# Nanobody variants against a cyanobacterial DUF2288 protein

The starting design is a nanobody that sits with all three CDR loops against a DUF2288 domain-containing protein from Cyanobacteriota. Every structure and binding outcome here is computed, not measured.

Target: MGNIHEQLLEELAEVEWSDLIPHAQRDALIVVSDSLNLIEVAEAIAGDRVAQVQNWIGEKLLEKPTQEQLSDWNSHPDNLFNTLIVQPFVLIQAVV

Starting design: ELQLVESGGGLVQAGGSLTVSCAASGDISNALWTGWSRQAPGKERELVAEIWGNIILDYADTVKGRFTISRDNAKNTLYLQMNSLKPEDTAMYYCAATVEVNPYSGERHWGQGTQVTVSG

Numbering is sequential along each chain, not by an antibody scheme. In CDR1, Leu32 rests on target Ala28 and Pro88, while Trp33 hydrogen-bonds to target Asp27 and lies against Ile30, Lys64 and Phe89. In CDR2, Glu50 pairs with target Lys64, and Trp52, Ile55 and Ile56 supply nonpolar contacts. In CDR3, Glu100 and Arg108 form salt bridges with target Arg26 and Asp27, respectively.

## Step 1: p.Ile56Lys

The p.Ile56Lys variant is predicted to bind far less strongly than the start. Binder Ile56 rests on target Val53, and the lysine variant cannot be placed reliably. A charge likely suits this nonpolar helix contact poorly.

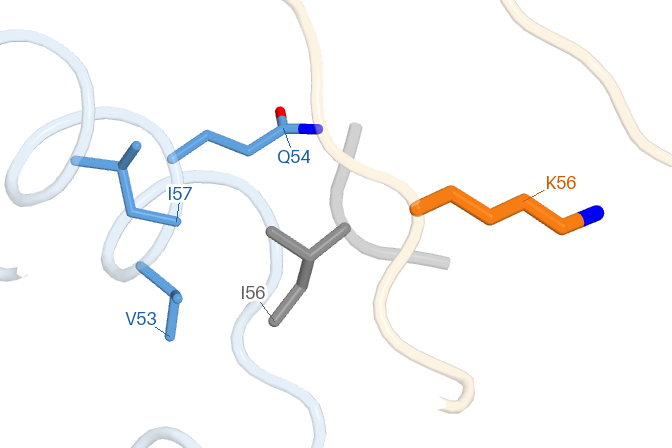
p.Ile56Lys near target Val53, Gln54 and Ile57, with the old side chain gray, the new one orange and target residues blue. Each close-up shows one of several predicted models, with close polar atoms joined by dashes; the text goes by what most predictions agree on, which may be fewer bonds.

## Step 2: p.Thr98Ile/p.Tyr104Met

The predicted verdict on p.Thr98Ile/p.Tyr104Met is strongly destabilizing for binding. Binder Thr98 only grazes target Arg26 and Asp27, and Tyr104 grazes target Pro22 and Arg26. Such light contacts do not explain the loss, and the variant's placement is uncertain.

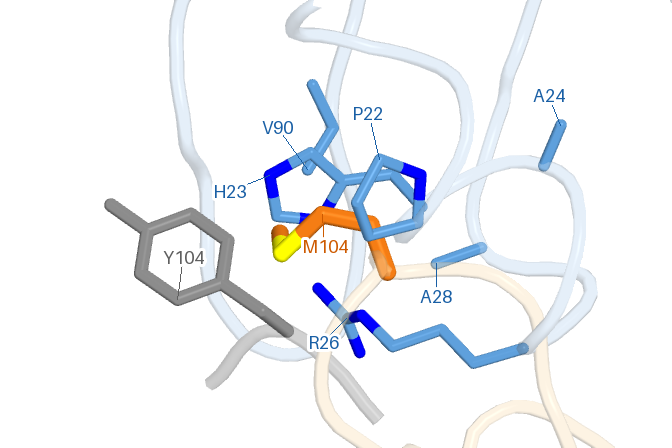
p.Tyr104Met, laid onto the earlier pose, near target Pro22, His23 and Arg26.

## Step 3: p.Leu32Asp/p.Trp52Met

Set against the start, p.Leu32Asp/p.Trp52Met is far inferior in computed binding. Binder Leu32 meets target Ala28 and Pro88, and Trp52 covers target Ile30, Ile57 and Glu63. No dependable complex emerges; charge on a nonpolar patch, loss of the broad ring, or both may be responsible.

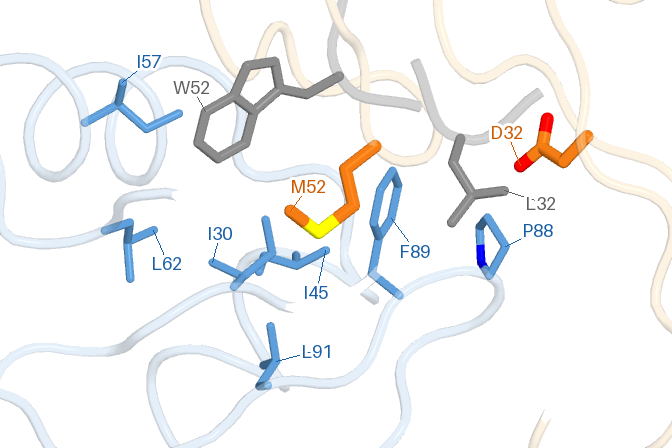
p.Leu32Asp/p.Trp52Met among target Ile30, Ile57, Pro88 and Phe89.

## Step 4: p.Trp33Glu/p.Gly53Val

The p.Trp33Glu/p.Gly53Val variant is expected to bind much more weakly. Its arrangement is unresolved, but glutamate cannot replace binder Trp33 as a hydrogen-bond donor to target Asp27 and may repel it. Valine adds bulk where binder Gly53 skims target Phe89. Either could matter.

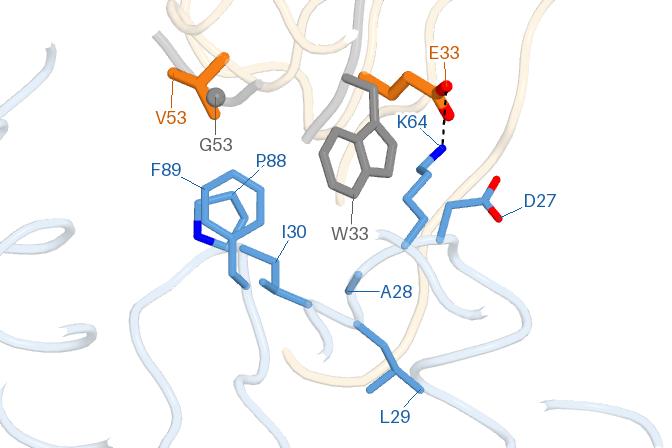
p.Trp33Glu/p.Gly53Val beside target Asp27, Ile30, Lys64 and Phe89.

## Step 5: p.Leu32Met/p.Gly53Tyr

For p.Leu32Met/p.Gly53Tyr, the computed verdict is a large destabilization of binding. Binder Leu32 and Gly53 adjoin target Pro88 and Phe89, respectively. Longer or bulkier side chains might crowd that corner, though no trustworthy pose shows it.

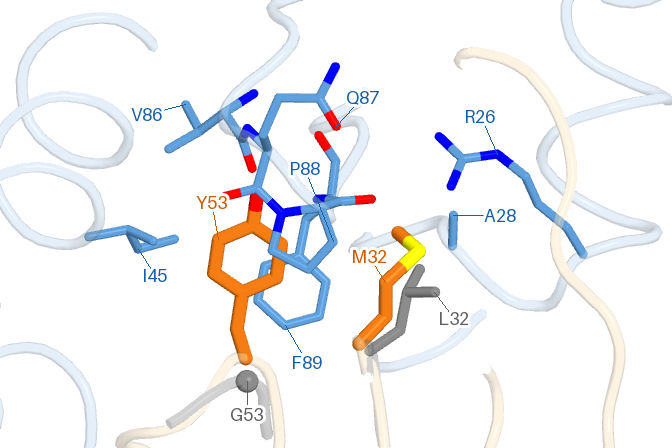
p.Leu32Met/p.Gly53Tyr, laid onto the earlier pose, near target Ala28, Pro88 and Phe89.

## Step 6: p.Asp58Tyr/p.Pro103Asp

Compared with the start, p.Asp58Tyr/p.Pro103Asp has inferior predicted binding. Binder Asp58 brushes target Ile57, and the Pro103 backbone hydrogen-bonds to target Arg26. The new contacts are uncertain. Removing proline may loosen CDR3, but the two effects are not separated.

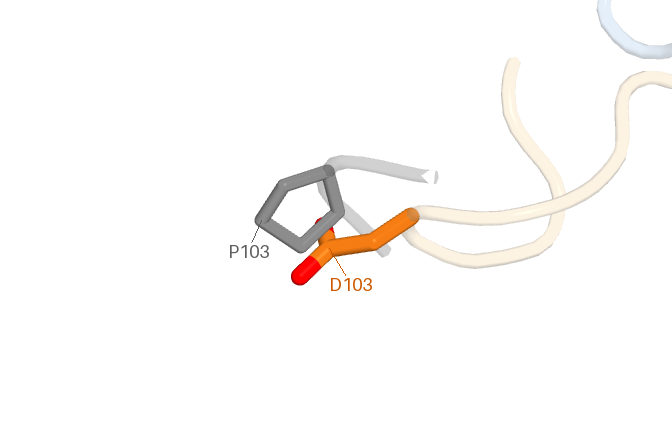
p.Pro103Asp, with no target residue close enough to draw.

## Step 7: p.Arg108Ile

The p.Arg108Ile variant is predicted to bind less strongly. Isoleucine cannot keep binder Arg108's salt bridge to target Asp27, a plausible cause, although the variant has no clear docking position.

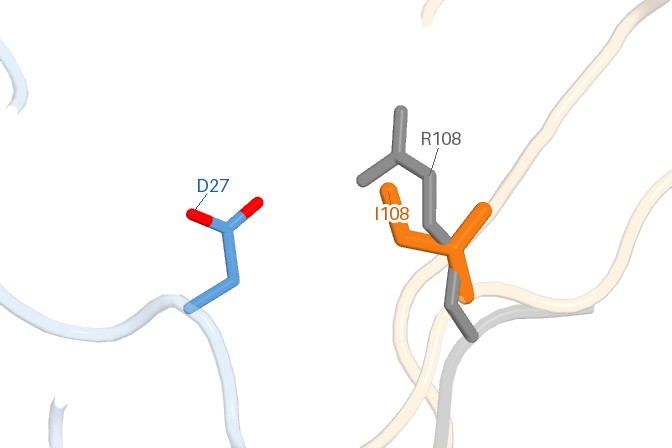
p.Arg108Ile, laid onto the earlier pose, beside target Asp27.

## Step 8: p.Asp58Ser

The modelled verdict on p.Asp58Ser is destabilizing for binding. The complex becomes uncertain, which binder Asp58's marginal contact with target Ile57 does not explain.

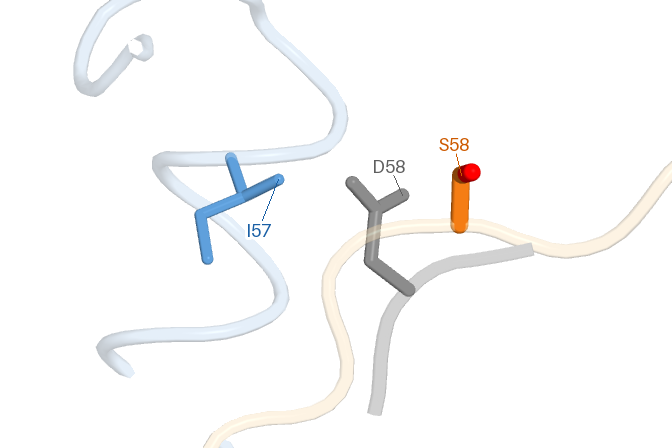
p.Asp58Ser next to target Ile57.

## Step 9: p.Trp52Leu

Against the start, p.Trp52Leu shows inferior computed binding. Binder Trp52 spans target Ile30, Ile57 and Glu63, whereas leucine yields no reliable fit. Nonpolar character alone seems insufficient without the ring's breadth.

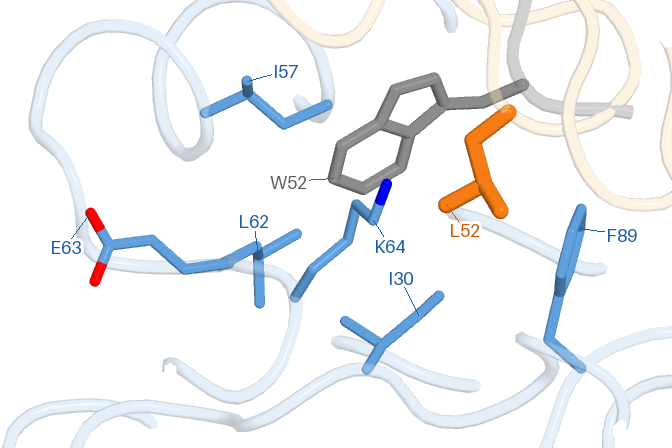
p.Trp52Leu among target Ile30, Ile57, Leu62 and Glu63.

## Step 10: p.Gly53Ala

The p.Gly53Ala variant is expected to bind more weakly. Binder Gly53 hardly meets target Phe89, and alanine leaves the pose in doubt. The loop may lack room for a side chain or need glycine's backbone freedom.

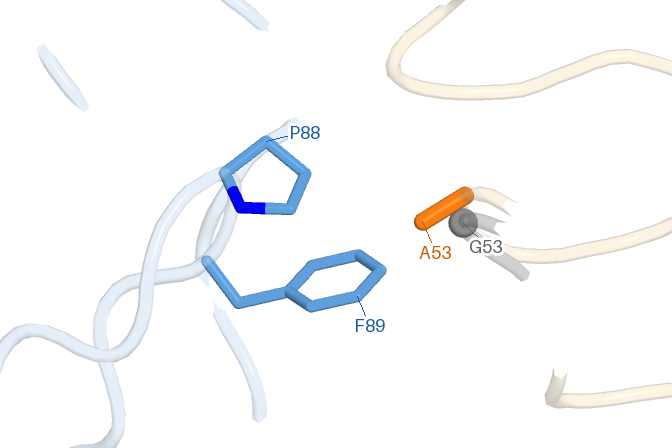
p.Gly53Ala near target Pro88 and Phe89.

## Step 11: p.Asn102Ser

The predicted verdict on p.Asn102Ser is strongly stabilizing for binding, making this the best design so far. Binder Asn102 only grazes target Arg26, and serine has no steady target contact. Elsewhere, the backbones of binder Leu57 and Gly106 gain hydrogen bonds to target Gln54 and the Gln25 backbone, respectively, while binder Pro103 loses its bond to Arg26. The benefit seems indirect, perhaps through a resettled CDR3.

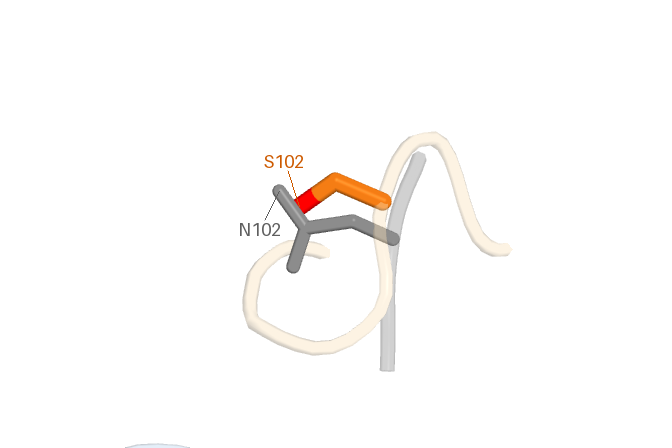
p.Asn102Ser, with the old binder laid onto the new pose and no target residue close enough to draw.

## Step 12: p.Leu32Tyr/p.Glu50Asp

Set against the Ser102 design, p.Leu32Tyr/p.Glu50Asp is inferior in predicted binding. Binder Tyr32 keeps leucine's contacts, reaches target Phe89 and hydrogen-bonds to Arg26, and binder Asp50 retains the bridge to target Lys64. However, binder Trp33 loses its bond to the target Asp27 backbone and cedes its contacts with Lys64 and Phe89 to binder Trp52. The binder's own Lys64 also nears target Lys60. These costs may outweigh the added bonds.

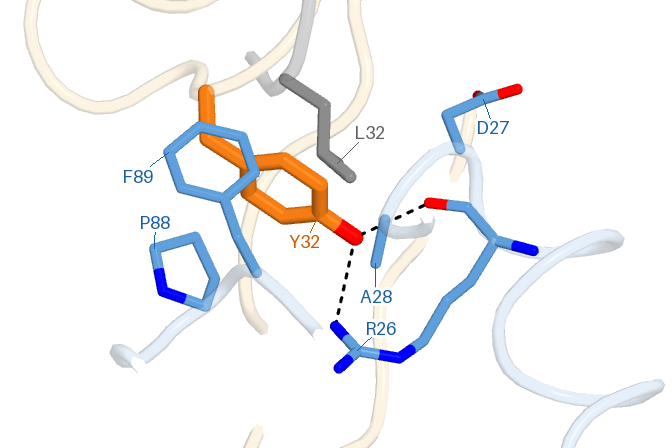
p.Leu32Tyr beside target Arg26, Ala28, Pro88 and Phe89.

## Step 13: p.Ile55Arg/p.Ser105Asn

The p.Ile55Arg/p.Ser105Asn variant is predicted to bind more strongly, and both mutations join Ser102 in the best design so far. Binder Arg55 keeps isoleucine's packing against target Asp48 and Val50 and adds a salt bridge to Asp48. Binder Asn105, like serine, only skims target Gln25 and Arg26. The bridge is a plausible contributor, but neither mutation is tested alone.

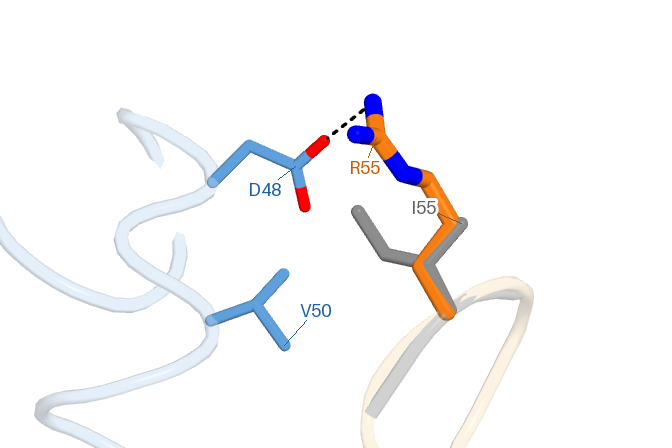
p.Ile55Arg beside target Asp48 and Val50.

## Step 14: p.Thr98Tyr

For p.Thr98Tyr, the computed verdict is heavily destabilizing relative to the best design so far. Binder Thr98 now rests on target Asp27; tyrosine also reaches Arg26 and hydrogen-bonds to the Gln25 backbone. Target Asp27 gains packing from binder Trp33 and a bridge from Arg108. Yet binder Trp33 loses target Ile30, and Trp52 loses target Leu62, suggesting that the larger ring shifts the tryptophans off their nonpolar footing.

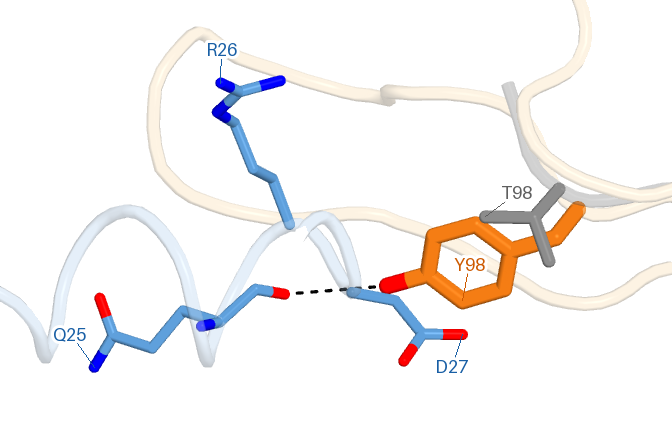
p.Thr98Tyr against target Gln25, Arg26 and Asp27.

## Step 15: p.Glu100Arg

Beside the best design so far, p.Glu100Arg is far inferior in modelled binding. Binder Glu100 lies against target Arg26 in a salt bridge. Reversing the charge likely turns attraction into repulsion, and no credible pose remains.

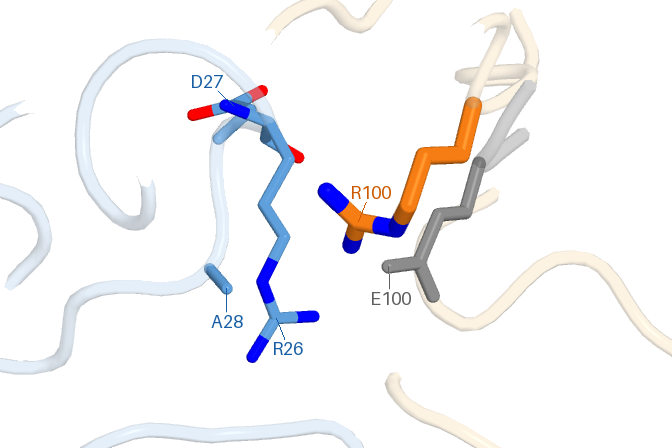
p.Glu100Arg, laid onto the earlier pose, near target Arg26, Asp27 and Ala28.

## Step 16: p.Trp33His/p.Ile56Met

The p.Trp33His/p.Ile56Met variant is expected to bind less strongly. Binder His33 keeps the bond to the target Asp27 backbone but loses the side-chain bond and the packing with Ile30 and Phe89. Binder Leu32 also leaves target Pro88. Binder Met56 extends from target Val53 to Ile45 and Phe89, and Trp52 gains target Lys64 and Phe89, apparently without compensating.

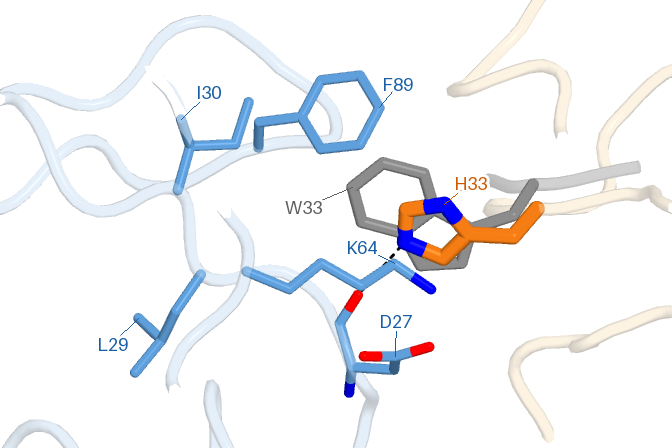
p.Trp33His among target Asp27, Ile30, Lys64 and Phe89.

## Step 17: p.Asn105Thr

The predicted verdict on p.Asn105Thr is strongly destabilizing for binding. Binder Asn105's faint contacts with target Gln25 and Arg26 do not explain why the pose becomes unreliable. Since serine and asparagine are both accommodated, threonine's branching near the backbone may disturb the loop.

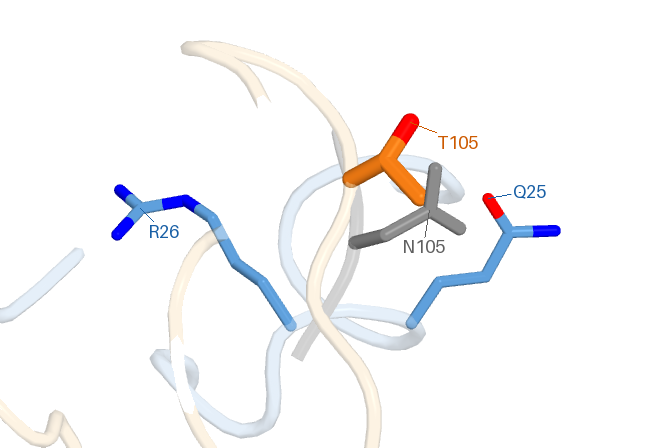
p.Asn105Thr near target Gln25 and Arg26.

## Step 18: p.Tyr104Phe

Against the best design so far, p.Tyr104Phe has far inferior computed binding. Binder Tyr104 now leans on target Pro22, while the phenylalanine variant cannot be positioned with confidence. The hydroxyl appears important, though no hydrogen bond to the target accounts for this.

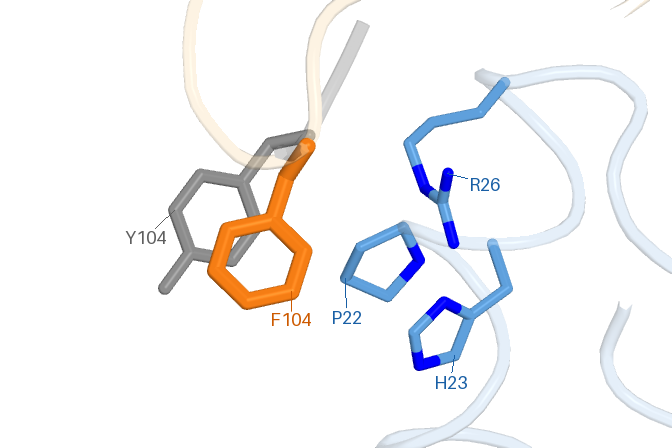
p.Tyr104Phe near target Pro22, His23 and Arg26.

## The resulting design and the target's preferences

The best design overall is p.Ile55Arg/p.Asn102Ser/p.Ser105Asn, with a confidently modelled interface and far better predicted binding than the start.

Final design: ELQLVESGGGLVQAGGSLTVSCAASGDISNALWTGWSRQAPGKERELVAEIWGNRILDYADTVKGRFTISRDNAKNTLYLQMNSLKPEDTAMYYCAATVEVSPYNGERHWGQGTQVTVSG

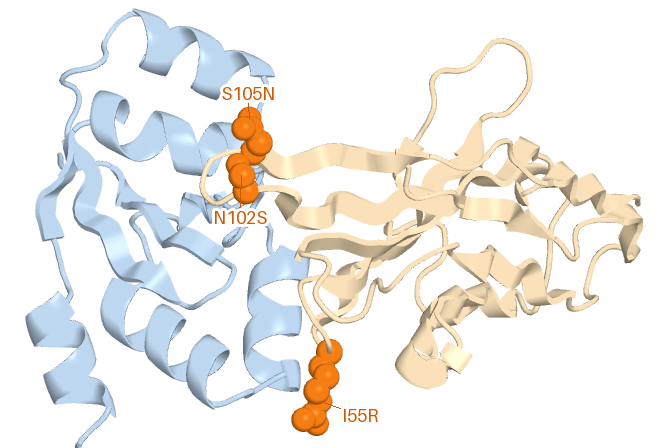
The final complex, with the target pale blue, the binder pale orange and side chains that differ from the start as orange spheres.

The predictions favor a broad aromatic center: binder Trp33 bonding to target Asp27 and covering Ile30 and Phe89, and binder Trp52 spanning target Ile30, Ile57 and Leu62. Nonpolar Leu32 and Ile56 flank this pair. Around them, complementary charges match binder Glu50 to target Lys64, Glu100 to target Arg26, and Arg55 to target Asp48. Binder Arg108 is preferred over isoleucine in the starting design, although it ends up near the like-charged target Lys64 without its original bridge.

Binder positions with little or modest contact also matter, and the models favor Gly53, Asp58, Thr98, Ser102 and Tyr104, with asparagine over threonine at 105. They disfavor smaller replacements for the tryptophans, charge against nonpolar patches, a positive residue facing target Arg26, and bulk that adds hydrogen bonds at the expense of tryptophan packing.